# Side-chain replacements in a minibinder against RNA 2',3'-cyclic phosphodiesterase

The target is RNA 2',3'-cyclic phosphodiesterase from Oxalobacteraceae.

Target sequence: MHDDTGPQKLFFALWPEPAERDALAPWQTLVRGRPVVTANLHLTLAFLGWQPAAAVAPLMAILDGLRVPPLELAFDMVGYFSGQRIAWAGMRAPPPALLALQEQLIAALAQAGFSADSHGPFRPHVTLTRHAPAPEVQIATPVHWRHAQVALMRSGTPDGVYRVLRARRS

Starting binder: QDLPPDELRALVDRAKRELGTIRTYREFRAYRRRMLRELKDKGAEAERQIMALLKEQEDDPDSFQ

Here is the predicted structure of the unmutated complex.
């Protein structure tokens, strides 16, 4: 199959450095459920789903045009989306700069004619496990992500490992 | 019997586009049932490729709201 010329599954994310990913990975054992692939741990900013291959270039241009501030994320809670049955790492007080970055991205996508998922307020999170019961876990020591990049990502790969198509340093 | 390569590619590309419109797990389950019915008599390769797409969508934590 011609995966480079056919539809590509795309999203924008904060993509952590390997050491930052490894610092959060132990939380996948604190909660029940099926752990997501540890190498894929990320914070989604905008999910686009399957897009034409021709969309990649304009999406890269949108990424290149973002104003990306320094971001410090302190994951200090475990949350739960009961409808999706996922347990996730979260922040009780997400940084205003992160919220503003996501709003900037959504606006730029809309102006370019892309439809990103916008069901309700942005709730920043890093998915830990799927098919999970509601977790009962208190976090004593927060995990910090200080060097995550804003990235255009590709999923839907046969090996299940996400690919970075383009990244911007914060 | 297996589909010709161009028809298989078209089927897979359509499935990707249709999956891209699905937002909830309930919608996904309905789509999966319909697609499995459509795959009847399309050949083993079509079944394998479409089943792989469906599994990836179900396993991806970003697929559903």
């Amino acid at each position: 199959m011609h995966d480079d010329t056919g539809p590509q599954k795309l999203f924008f994310a904060l993509w952590p450095e390997p050491a930052e990913r490894d610092a959060l990975a132990p939380w996948q054992t604190l909660v029940r459920g099926r752990p997501v692939v540890t190498a894929n741990l990320h914070l989604t900013l905008a999910f686009l789903g399957w897009q034409p291959a021709a969309a990649v270039a304009p999406l890269m241009a949108i990424l290149d045009g973002l104003r990306v501030p320094p971001l410090e994320l302190a994951f200090d809670m475990v949350g739960y989306f009961s409808g999706q049955r996922i347990a996730w790492a979260g922040m009780r007080a997400p940084p205003p700069a992160l919220l503003a970055l996501q709003e900037q991205l959504i606006a730029a996508l809309a102006q370019a004619g892309f439809s990103a998922d916008s069901h309700g307020p942005f709730r920043p999170h890093v998915t830990l496990t799927r098919h999970a019961p509601a977790p009962e876990v208190q976090i004593a020591t927060p995990v910090h992500w200080r060097h995550a990049q804003v990235a255009l990502m590709r999923s839907g790969t046969p090996d299940g490992v996400y690919r970075v198509l383009r990244a911007r340093r914060s | 019997q297996d589909l010709p390569p161009d028809e298989l590619r078209a089927l897979v590309d359509r499935a990707k586009r249709e999956l891209g419109t699905i937002r909830t797990y309930r919608e996904f389950r309905a789509y999966r049932r319909r697609m499995l019915r459509e795959l009847k008599d399309k050949g083993a390769e079509a079944e394998r490729q479409i089943m792989a797409l469906l599994k990836e969508q179900e396993d991806d934590p970003d697929s559903f709201q």

All structures and outcomes here are computed, and none has been measured in an experiment.

## Candidate 1: K16Y

The K16Y variant shows poorer predicted binding than the starting design. It trades a flexible, positive lysine in the binder's first helix for an aromatic ring. Neither version is placed reliably on the target, so contacts cannot explain the drop. Lys16 stays.

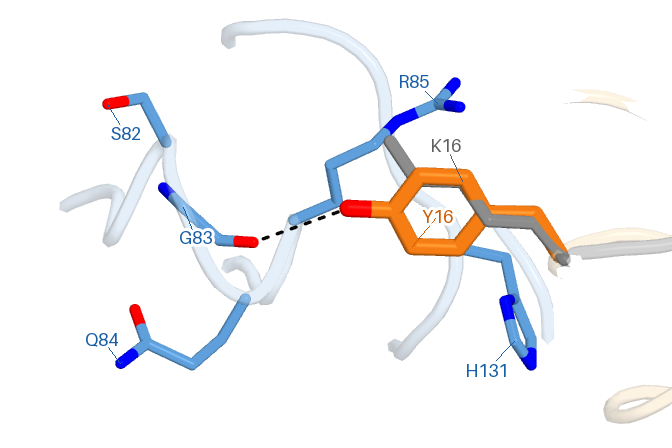
K16Y near target Gln84, Arg85 and His131, with the old binder laid onto the new pose, the old side chain in gray, the new one in orange and target residues in blue. These views use one predicted model apiece and draw its polar contacts as dashes; some don't hold up in repeat predictions, and the text doesn't count them.

## Candidate 2: L8D

Here is the call for L8D: predicted binding is down. Aspartate is charged and forms helices less readily than leucine, so it may unsettle binder helix 1. That is an inference from general chemistry, since neither design has a dependable pose. Leu8 is kept.

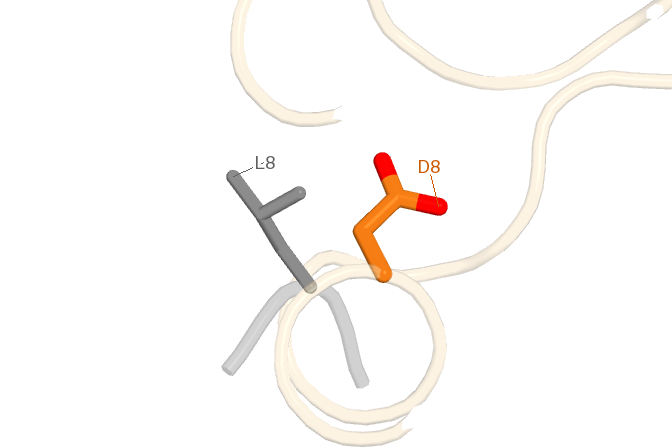
L8D, with the old binder laid onto the new pose and no target residue close enough to draw.

## Candidate 3: K16L

For K16L, the direction of predicted binding is downward. Leucine suits a helix well, but it removes the charge at this position in binder helix 1. The binder's placement remains uncertain, so no particular contact can be blamed, and the replacement is dropped.

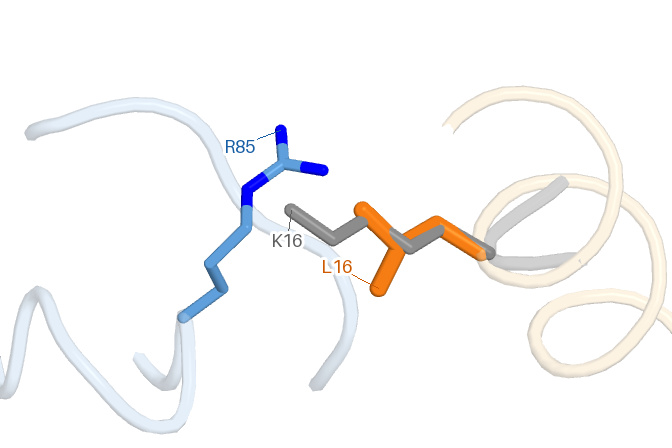
K16L near target Arg85, with the old binder superimposed on the new pose.

## Candidate 4: R17V+L19A+D60I+D62L

Applied to this binder, R17V+L19A+D60I+D62L is predicted to be detrimental to binding. It shortens two side chains in helix 1 and makes two acidic residues in the binder's C-terminal loop hydrophobic. With four simultaneous changes and no trustworthy pose, the cause stays open. The starting design remains the best so far.

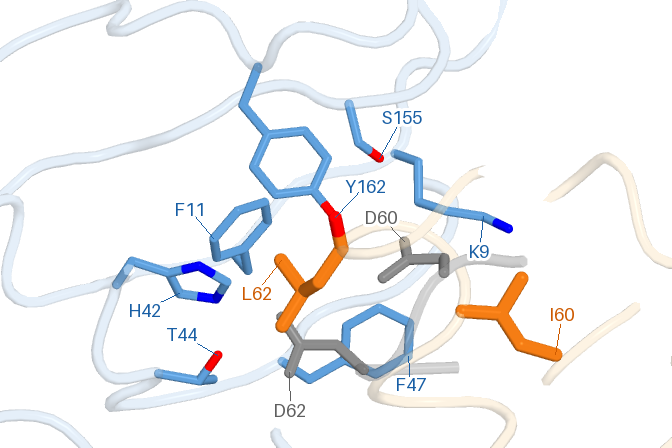
D60I and D62L with target residues including Lys9, His42, Thr44 and Phe47.

## Candidate 5: K16R

With K16R, modelled binding worsens. Arginine keeps the positive charge in binder helix 1 but carries it on a broad, flat group, which suggests that charge alone is not enough here. There is no reliable interface to check that against, and Lys16 is retained.

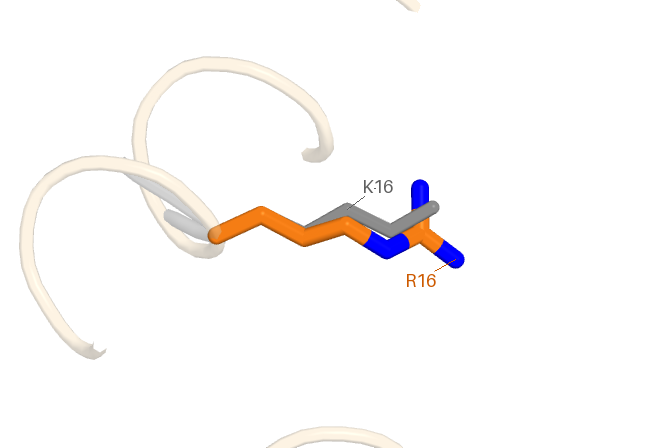
K16R, with the old binder overlaid on the new pose and no target residue within drawing range.

## Candidate 6: K16I

The K16I variant shows weaker computed binding and is set aside. Isoleucine branches close to the backbone and has no charge. Aromatic, aliphatic and basic replacements have now all fallen below the binder's Lys16, though the uncertain poses do not reveal why.

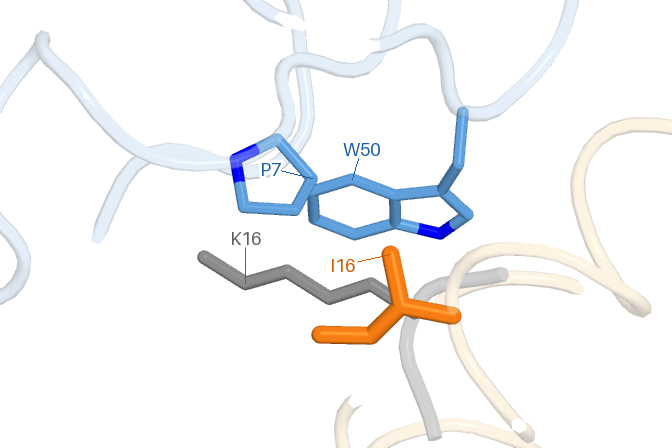
K16I beside target Pro7 and Trp50.

## Candidate 7: Q57M

The call for Q57M is that predicted binding goes down. Methionine has roughly the reach of glutamine but lacks its hydrogen-bonding amide. That polar group in binder helix 3 may matter, although neither design docks convincingly enough to show a partner. Gln57 stays.

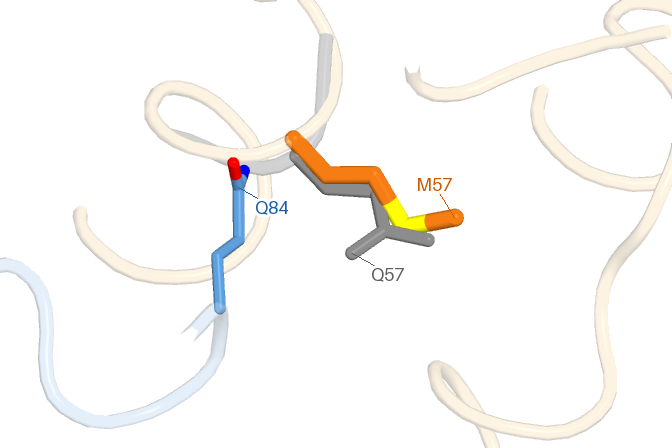
Q57M near target Gln84, with the old binder laid onto the new pose.

## Candidate 8: R9K

For R9K, predicted binding moves sharply upward. The starting design has no reliable placement, whereas this variant settles into a defined pose, with binder Lys9 in helix 1 forming a salt bridge to target Asp3.

Arginine can also pair with aspartate, so the bridge alone may not explain such a large gain from a conservative change. R9K is carried forward as the best design so far.

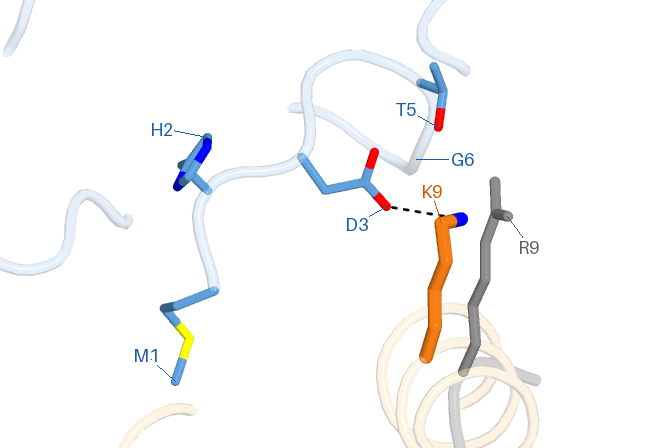
R9K with the target's N-terminal residues, including Met1, His2 and Asp3.

## Candidate 9: R17L

Applied to the R9K design, R17L is predicted to be strongly beneficial for binding. Arg17 in binder helix 1 only grazes target Pro7, while leucine nestles against target Pro7, Gln51 and Pro52. Proline rings offer nonpolar surface, which probably suits a hydrophobic side chain better than a long, charged one.

Nearby, binder Arg23 gives up a salt bridge to target Asp117 and gains a hydrogen bond to the backbone of target Ser115. The best design so far is now R9K+R17L.

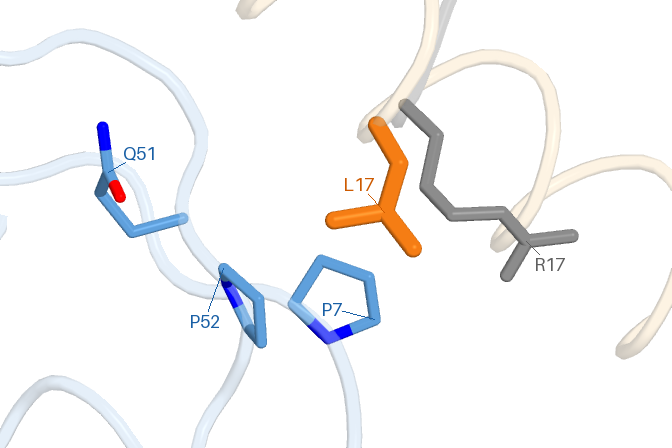
R17L with target Pro7, Gln51 and Pro52.

## Candidate 10: S63A

With S63A, predicted binding holds about level. Ser63 in the binder's C-terminal loop makes marginal contact with target Lys9 and Phe47, and alanine rests against the Phe47 ring. Apparently the hydroxyl is dispensable and the small nonpolar contact adds little. The replacement is not adopted here.

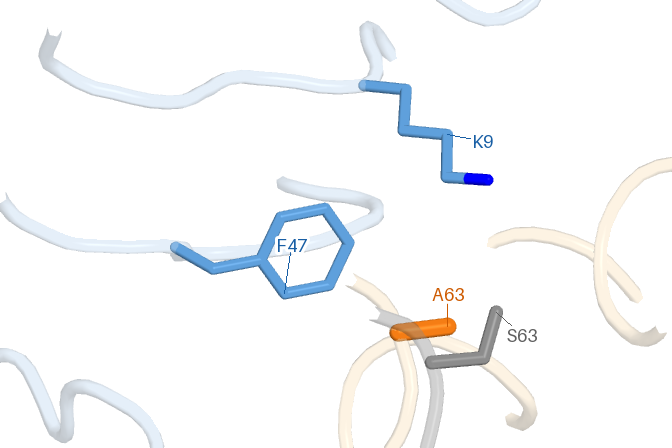
S63A beside target Lys9 and Phe47.

## Candidate 11: L17V

The L17V variant shows far poorer predicted binding. Valine is still hydrophobic, but it loses target Gln51 and Pro52 and only brushes Pro7. Arginine misses the same patch, so the likely requirement is a nonpolar side chain with enough reach.

Elsewhere, binder Arg23 switches from target Ser115 back to Asp117, while binder Glu56 and Gln57 gain hydrogen bonds to the target's Gly156 backbone and Trp50, respectively. These additions do not make up the loss, and Leu17 stays.

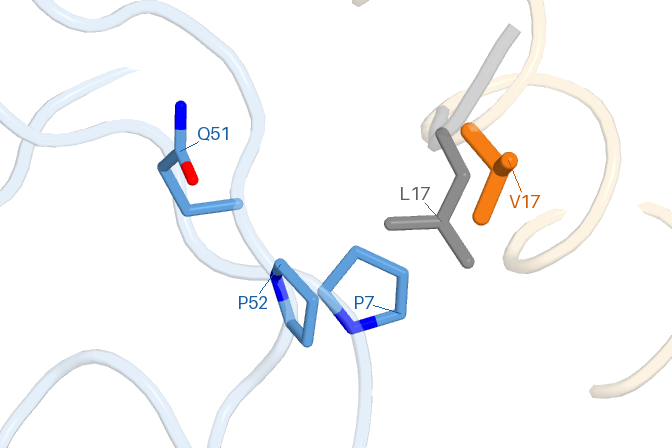
L17V with target Pro7, Gln51 and Pro52.

## Candidate 12: E56Q

Here is the call for E56Q: computed binding is down. Glu56 in binder helix 3 lies against target Lys9 and Gly156 and forms a salt bridge with that lysine. Glutamine keeps only the Gly156 contact. Because the two side chains are nearly the same size, the missing negative charge is the likely cause. Glu56 is kept.

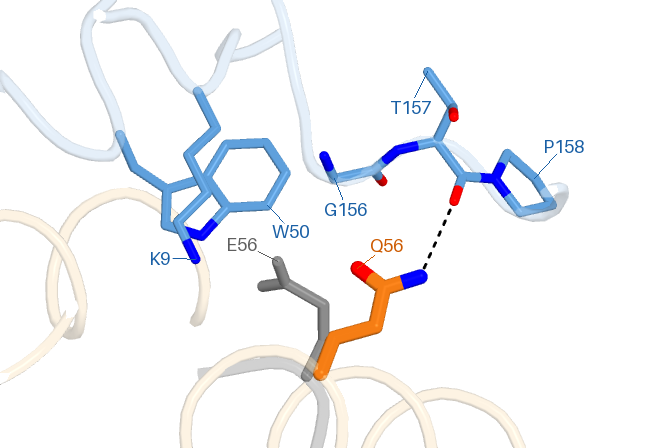
E56Q with target residues including Lys9, Trp50 and Gly156.

## Candidate 13: D13R+K16D+R23M+F64R

For D13R+K16D+R23M+F64R, the predicted direction of binding is steeply downward. In the best design so far, binder Asp13 and Lys16 in helix 1 both lean on target Pro7, and Lys16 also meets target Trp50. In the binder's loops, Arg23 hydrogen-bonds to the target's Ser115 backbone and Phe64 skims target Gln84.

The variant reverses two charges, removes a third and adds another, and it can no longer be placed reliably. No single replacement can be held responsible, and all four are discarded.

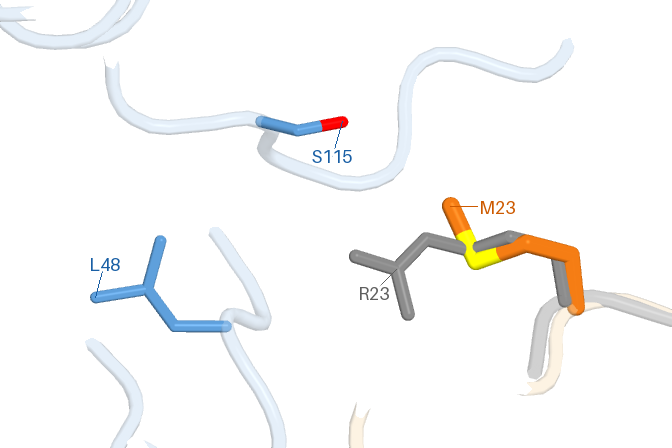
R23M near target Leu48 and Ser115, with the variant laid onto the earlier design's pose.

## Candidate 14: K9R+L39A+S63A+F64Y

Applied together, K9R+L39A+S63A+F64Y is predicted to benefit binding. In the binder's C-terminal loop, two glancing contacts become firmer: Ala63 sits against target Phe47, and Tyr64 makes a backbone hydrogen bond to target Gln84. Binder position 39, in helix 2, has no lasting target contact as either leucine or alanine. Restoring binder Arg9 removes the salt bridge to target Asp3, so that bridge appears unnecessary in this background.

Unchanged binder residues also gain contacts: Leu19 with target Trp50, Asp60 with target Phe47, and Arg23 through a salt bridge to target Asp117. S63A alone is about neutral and the others are not isolated here, so the credit belongs to the set, which becomes the best design so far.

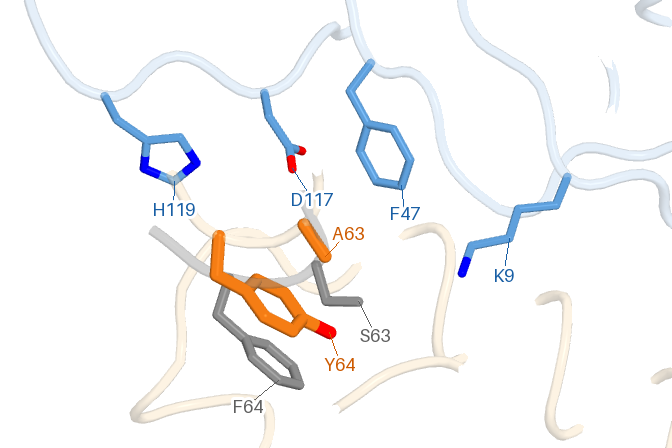
F64Y and S63A with target Lys9, Phe47, Asp117 and His119.

## Candidate 15: D13Y+K16Y+D62W+Y64Q

With D13Y+K16Y+D62W+Y64Q, modelled binding worsens greatly. Beforehand, Asp62 in the binder's terminal loop hydrogen-bonds to target His42 and Thr44 and fits against Thr44 and Phe47. Tryptophan is much larger and cannot accept hydrogen bonds as a carboxylate does.

That is one plausible cause, but the variant also puts two rings where helix 1 meets target Pro7 and Trp50, and changes the residue bonded to target Gln84. No dependable pose survives to separate these effects, and the set is dropped.

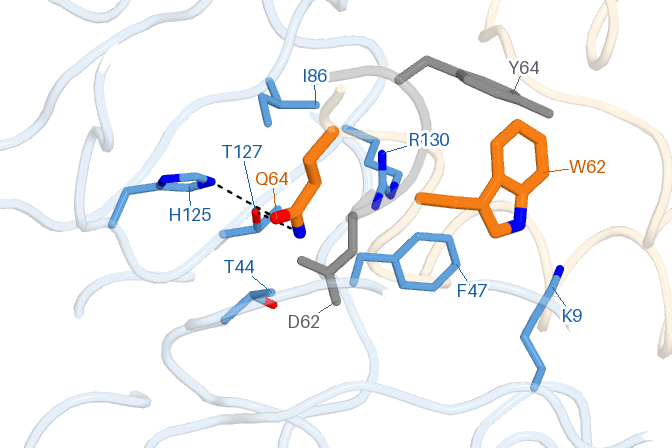
D62W and Y64Q with target residues including Thr44, Phe47, His125 and Arg130.

## Candidate 16: E56P

The E56P variant shows much poorer predicted binding. Proline loses the glutamate's salt bridge to target Lys9 and its contact with target Gly156. It also lacks a backbone NH and may distort binder helix 3, adding a structural cost to the charge loss seen with glutamine.

The binder shifts on the target. Its Asp59 picks up packing and a backbone hydrogen bond with target Tyr162, but its Arg23, Gln57 and Pro61 lose their interactions with target Ser115, Lys9 and Thr127, respectively. Glu56 stays.

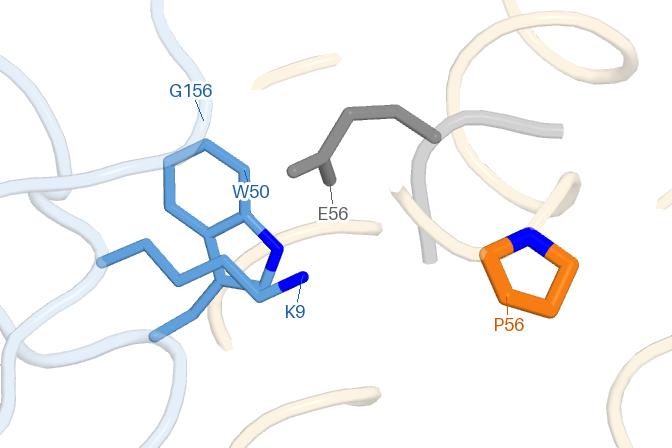
E56P with target Lys9, Trp50 and Gly156.

## Candidate 17: L17W+G20Y+E56W+Y64H

The call for L17W+G20Y+E56W+Y64H is that predicted binding is far down. Large rings replace binder Leu17 at the target's proline patch, binder Gly20 at the edge of target Leu48 and Trp50, and binder Glu56 at target Lys9. Histidine takes the loop position bonded to target Gln84.

Crowding and a lost salt bridge are reasonable suspects, but the variant's placement is too uncertain to confirm either. None of these replacements is kept.

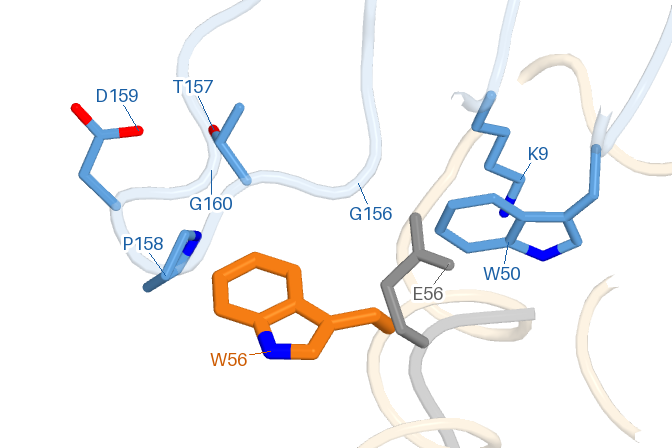
E56W with target residues including Lys9, Trp50, Gly156 and Pro158.

## The resulting design and what the target favors

The best design overall is candidate 14, with far better predicted binding than the start. Since position 9 returns to arginine, its net changes are R17L+L39A+S63A+F64Y.

Final binder: QDLPPDELRALVDRAKLELGTIRTYREFRAYRRRMLREAKDKGAEAERQIMALLKEQEDDPDAYQ

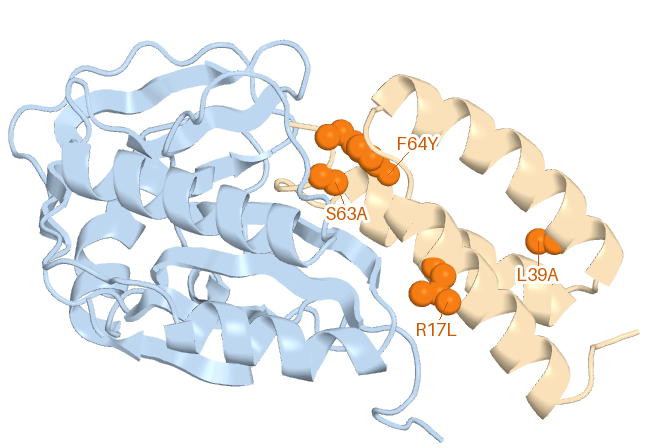
The whole final complex, with the target in pale blue, the binder in pale orange and side chains that differ from the start as orange spheres.

Along binder helix 1, the predictions favor covering the target's Pro7, Trp50 and Pro52. The clearest preference is Leu17, which does far better than arginine or valine. Binder Asp13, Lys16 and Leu19 extend this surface, and lysine beats every single replacement tried at position 16 in the starting design. Just past the helix, binder Arg23 engages target Ser115 and Asp117.

Around target Lys9, the models favor acidic and polar partners: salt bridges from binder Glu56 and Asp60, and a hydrogen bond from Gln57. The evidence for charge is most direct at position 56.

The binder's terminal loop carries much of the remaining interface. Pro61 lies against target Thr127 and Arg130, Asp62 bonds to target His42 and Thr44, and Gln65 meets target Phe81 and His125, although none of these is tested alone. Either serine or alanine serves at binder position 63, beside target Phe47.

The predictions argue against shortening Leu17, neutralizing Glu56 or replacing it with proline, and introducing several charge changes or bulky rings across the contact face at once.